The target is large ribosomal subunit protein uL18: MITKLDKNASRKKRHARVRSKIAGTAQRPRLNVFRSNKYIYAQLIDDMNGVTLASASSMEKDFSVESTGNVEAATKVGETIAKRATENGLKSVVFDRGGYLYHGRVKALAEAARENGLQF

The starting binder is an antibody Fv: VH: QVQLVQSGAEVKKPGASVKVSCKAFGYTFTNDLIHWVRQAPGQGLEWVGWIFTKNGFPNYAQKFQGRVTMTRDTSISTAYMELSRLRSDDTAVYYCARSPDDNFAFDIWGQGTMVTVSS VL: DIQMTQSPSSVSASVGDRVTIACRASESISNKVNWYQQRPGKAPQLLIYAASNLHSGVPSRFSGSGSGTDFTLTINSLQPEDFATYYCQQHFYHPLTFGGGTKLEIK

Antibody residues carry H: for the heavy chain or L: for the light, numbered sequentially along each chain, and target residues have no prefix. Every structure and binding outcome here comes from a structure prediction model, and none is measured.

The site has two parts. Target strands present N32, F34, Y41 and Q43, mainly to CDR-H2. Target loops present S36 through Y39 to CDR-H3, and M59 through K61 mainly to CDR-L3. Each mutant is compared with the baseline, the best design so far.

What happens with L:H94L, which replaces a CDR-L3 histidine that touches Y41 and M59 and shares a backbone hydrogen bond with M59? Predicted binding is reduced, and the starting design remains the baseline. The mutant cannot be placed reliably on the target. Leucine retains the backbone groups, so the histidine's flat, polar ring probably matters in itself.

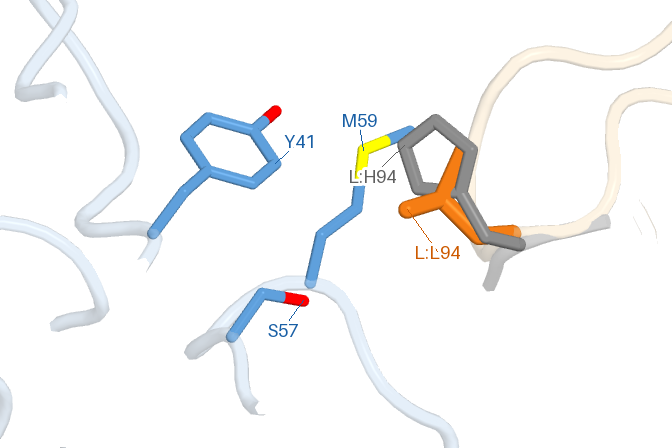
L:H94L is shown with target Y41, S57 and M59, the old side chain in gray, the new in orange and the target residues in blue. The close-ups each come from a single predicted structure, whose polar contacts are dashed; the discussion ignores those that don't recur across predictions.

In CDR-H2, H:F57 lies across N32, F34, Y41 and Q43, so how does H:F57S fare? This mutant is less likely to bind, by the model, and is set aside. Its position is uncertain, but serine presumably cannot cover the strands as a broad ring does.

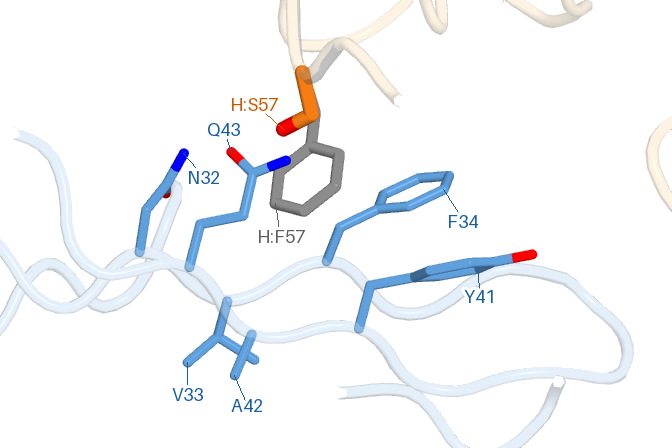
H:F57S is overlaid on the baseline pose, with target N32, V33, F34, Y41, A42 and Q43.

What about H:W50N, which puts a small amide where a CDR-H2 tryptophan meets F34 and Y41? The result is a large predicted loss, and the tryptophan stays. No dependable complex emerges. A likely reason is that asparagine offers little nonpolar surface to two aromatic neighbors.

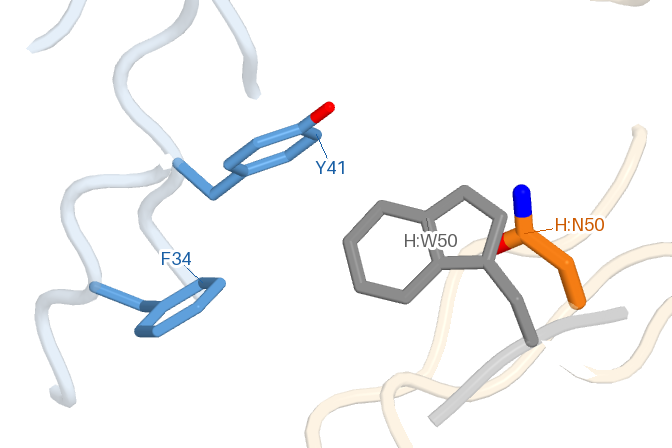
H:W50N appears beside target F34 and Y41.

Over in CDR-H3, H:F104 rests against Y39 and M59. What should we expect from H:F104E? The mutation is computed to be unfavorable and is dropped. With no trustworthy new contacts to inspect, we can only infer that tyrosine and methionine pair better with a phenyl ring than with a carboxylate.

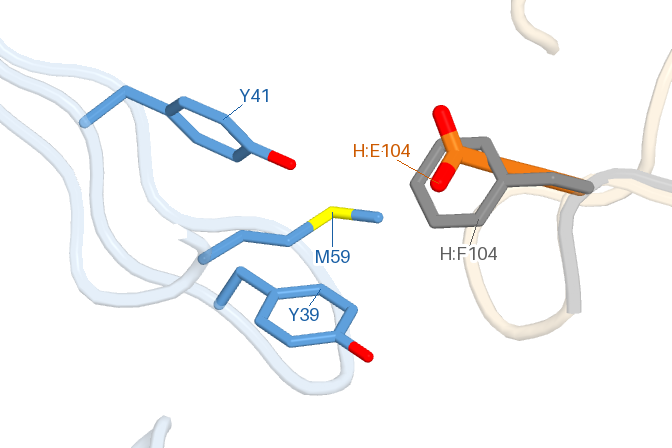
H:F104E is superimposed on the baseline pose near target Y39, Y41 and M59.

How does the target respond to H:F52D, at a CDR-H2 ring whose only partner is F34? The mutation is predicted to diminish binding, so the baseline holds. The docking is unresolved, though trading a contact between rings for a charge beside a hydrophobic group is plausibly costly.

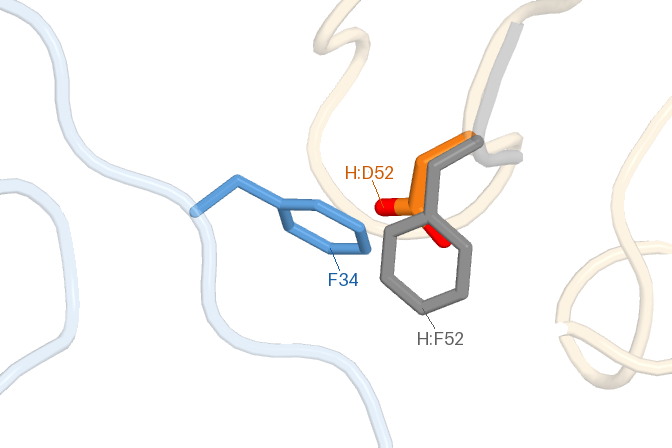
H:F52D is drawn with target F34.

L:F92, in CDR-L3, only grazes M59. Does L:F92M make a difference? Predicted binding is improved, and this mutant becomes the baseline. The methionine just brushes Y39 and M59. Elsewhere, framework residue H:T69 gains a hydrogen bond to the backbone of G50, while L:H94 loses its contact with Y41. The flexible side chain may let the whole antibody settle a little differently.

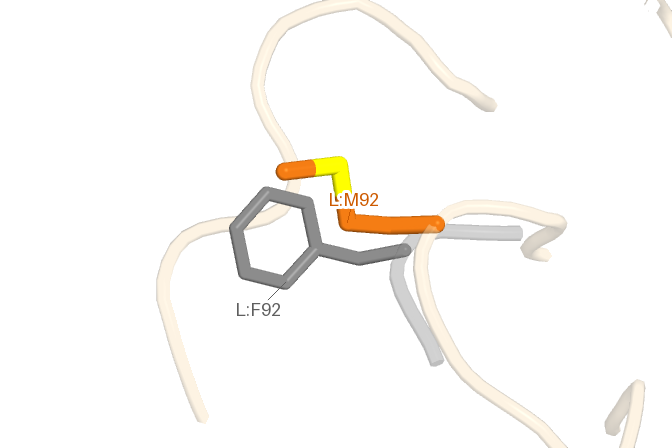
L:F92M is shown with no target residue close enough to draw.

What if the tryptophan against F34 and Y41 becomes an aliphatic hydrophobe, in H:W50L? This is a predicted loss and is not kept. The model finds no convincing arrangement, which suggests that hydrophobicity alone cannot stand in for the large, flat indole.

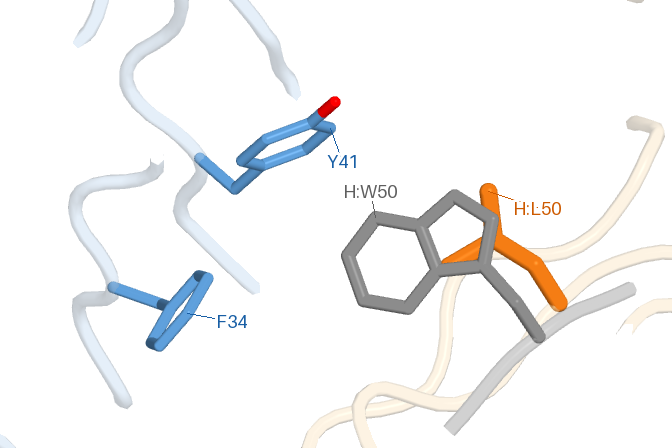
H:W50L is seen next to target F34 and Y41.

And H:F104V, which puts a compact, branched side chain in place of the ring beside Y39 and M59? The mutant is far less likely to bind, by the model, and is discarded. Its contacts cannot be assigned with confidence. Since both glutamate and valine fall short, the position probably needs the ring's reach and shape.

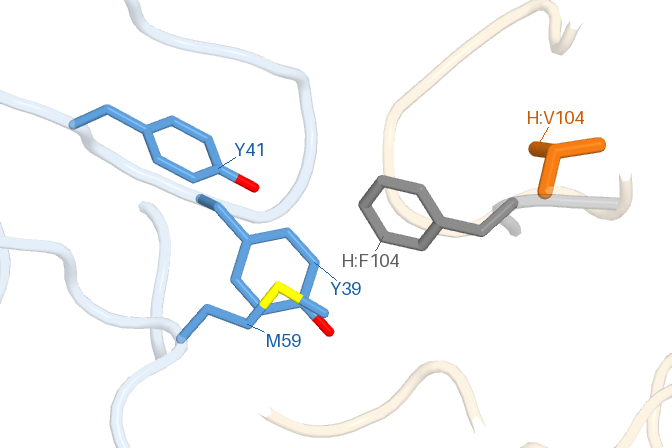
H:F104V is laid onto the baseline pose, with target Y39, Y41 and M59.

H:P58, in CDR-H2, hydrogen bonds to Q43 through its backbone. What does H:P58T do? Predicted binding is sharply reduced, so proline stays. The model gives no reliable placement. Threonine could in principle make the same bond, so proline's role may be to hold the backbone, and the neighboring H:F57, in position.

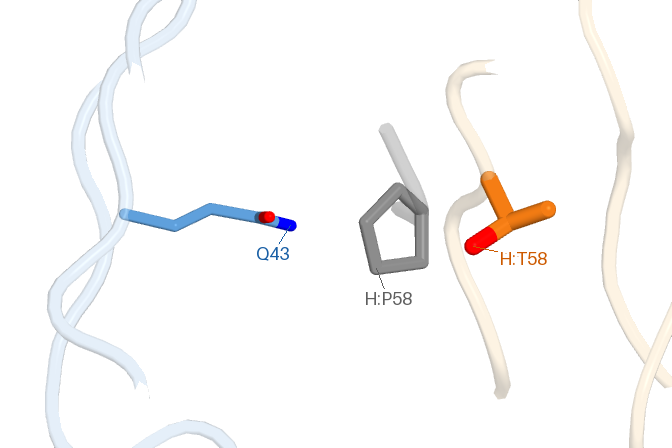
H:P58T is pictured with target Q43.

In the current baseline, H:F57 touches V33 as well as N32, F34, Y41 and Q43. Where does H:F57M leave us? It is computed to be strongly unfavorable, and phenylalanine is retained. The binding geometry is uncertain. Taken with the serine mutant, this points to a need for a rigid aromatic face, which even a sizable hydrophobic chain does not supply.

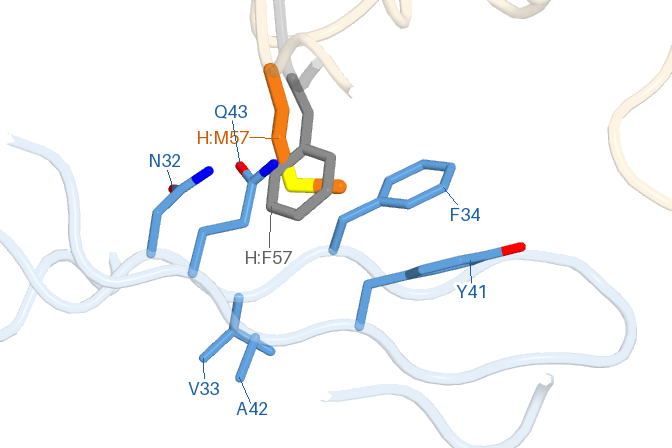
H:F57M is shown among target N32, V33, F34, Y41, A42 and Q43.

What comes of L:H91Y, at a CDR-L3 histidine in glancing contact with Y39 and M59? It is predicted to boost binding and joins L:F92M in the baseline. Tyrosine touches the same residues just as lightly, so the contacts do not explain the gain.

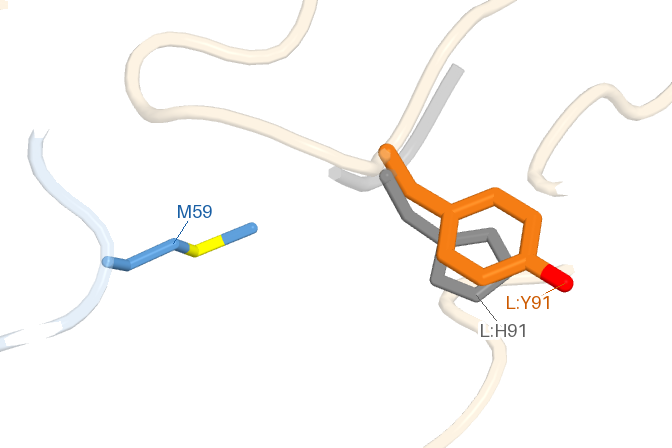
L:H91Y appears with target M59.

H:L33, in CDR-H1, has no consistent contact with the target. What follows from H:L33F? This mutant is more likely to bind, by the model, and becomes the baseline. The new ring lies against F34. In CDR-H3, H:D102 also gains contact with S36, along with hydrogen bonds to S36 and the backbone of N37. The phenylalanine probably fills out the aromatic cluster around F34, and may help seat CDR-H3.

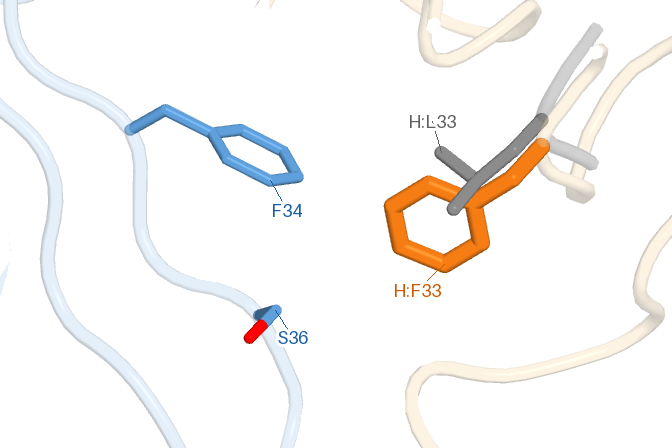
H:L33F is drawn beside target F34 and S36.

In this baseline, L:Y93 of CDR-L3 leans on K61. How does L:Y93M compare? Predicted binding is greatly reduced, and the mutation is left behind. No clear pose is available to read, but methionine may be a poor substitute for a ring that supports the lysine's long side chain.

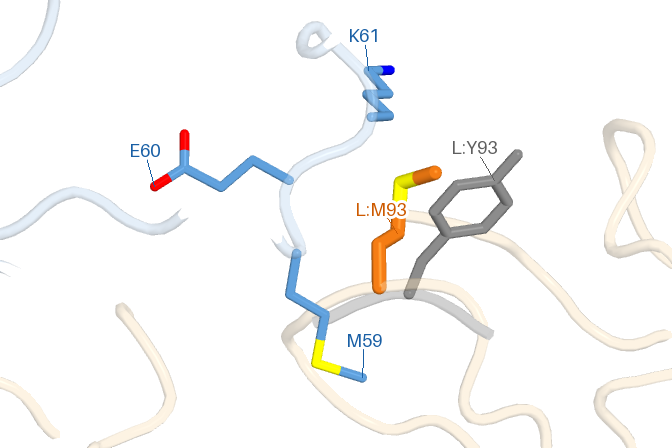
L:Y93M is shown with target M59, E60 and K61.

What of H:W50F, which keeps an aromatic residue at the position touching F34 and Y41 but makes it smaller? It is computed to be unfavorable, so the baseline is unchanged. Phenylalanine still meets Y41 but no longer contacts F34. All three substitutions here fit the idea that it takes the full indole to span both target rings.

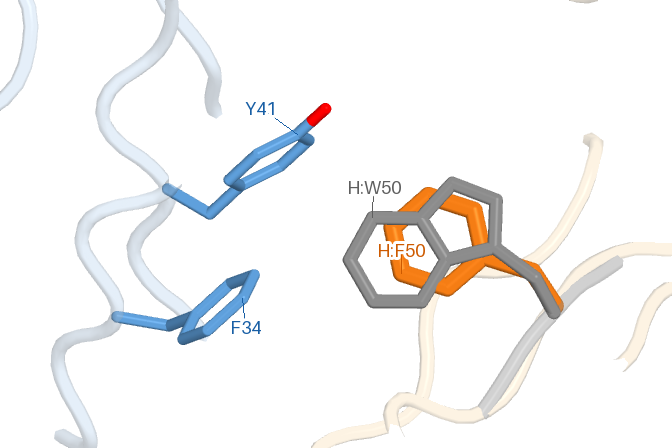
H:W50F is displayed with target F34 and Y41.

What happens if the tyrosine against K61 becomes an acid, in L:Y93E? The outcome is a large predicted loss, and tyrosine stays. The complex is too uncertain to show any salt bridge. As with methionine, the missing ring is the likely cause, and an opposite charge apparently does not make up for it.

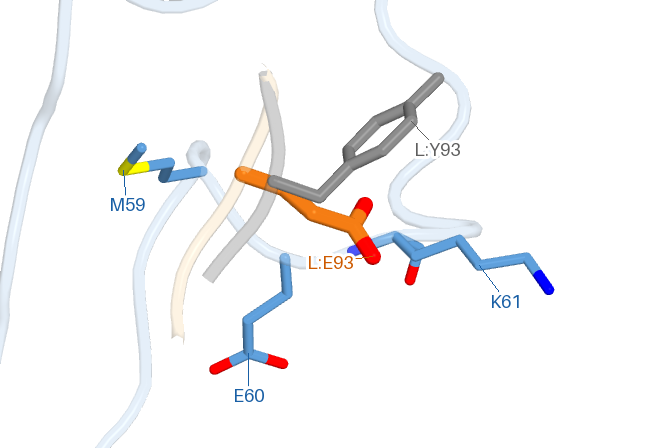
L:Y93E is overlaid on the baseline pose beside target M59, E60 and K61.

The best design overall carries L:F92M, L:H91Y and H:L33F. Its interface is confidently modelled, and its predicted binding is much improved over the start. Its sequence is: VH: QVQLVQSGAEVKKPGASVKVSCKAFGYTFTNDFIHWVRQAPGQGLEWVGWIFTKNGFPNYAQKFQGRVTMTRDTSISTAYMELSRLRSDDTAVYYCARSPDDNFAFDIWGQGTMVTVSS VL: DIQMTQSPSSVSASVGDRVTIACRASESISNKVNWYQQRPGKAPQLLIYAASNLHSGVPSRFSGSGSGTDFTLTINSLQPEDFATYYCQQYMYHPLTFGGGTKLEIK

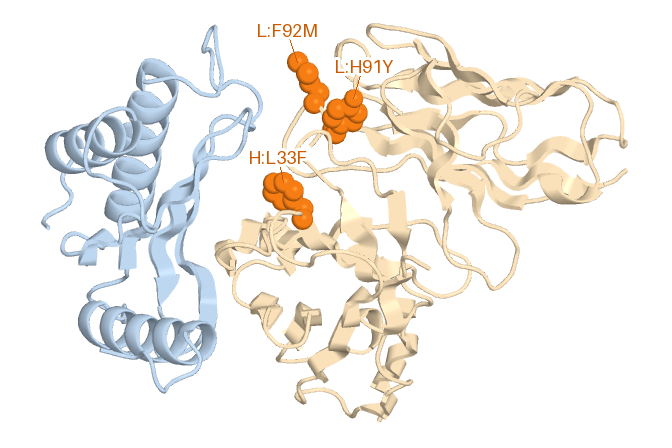
The whole final complex has the target in pale blue and the binder in pale orange, with the side chains of L:F92M, L:H91Y and H:L33F as orange spheres.

So what does this target want from a binder? On the strands, the predictions favor aromatic rings around F34 and Y41: tryptophan at H:50 to span both, and phenylalanine at H:33, H:52 and H:57. They also favor proline at H:58, whose backbone bonds to Q43.

At the target loops, they favor H:F104 and L:H94 against M59, and L:Y93 against K61. Polar contacts accompany these rings, with H:D102 hydrogen bonding along S36 to K38 and L:E27 forming a salt bridge with K61, though no mutant tests either residue. At the fringe, tyrosine is preferred at L:91 and methionine at L:92.

The predictions argue against replacing the contact rings with smaller, aliphatic or charged side chains, even when a charge looks complementary. The predicted gains come from keeping that core and adjusting nearby positions that have little contact to begin with.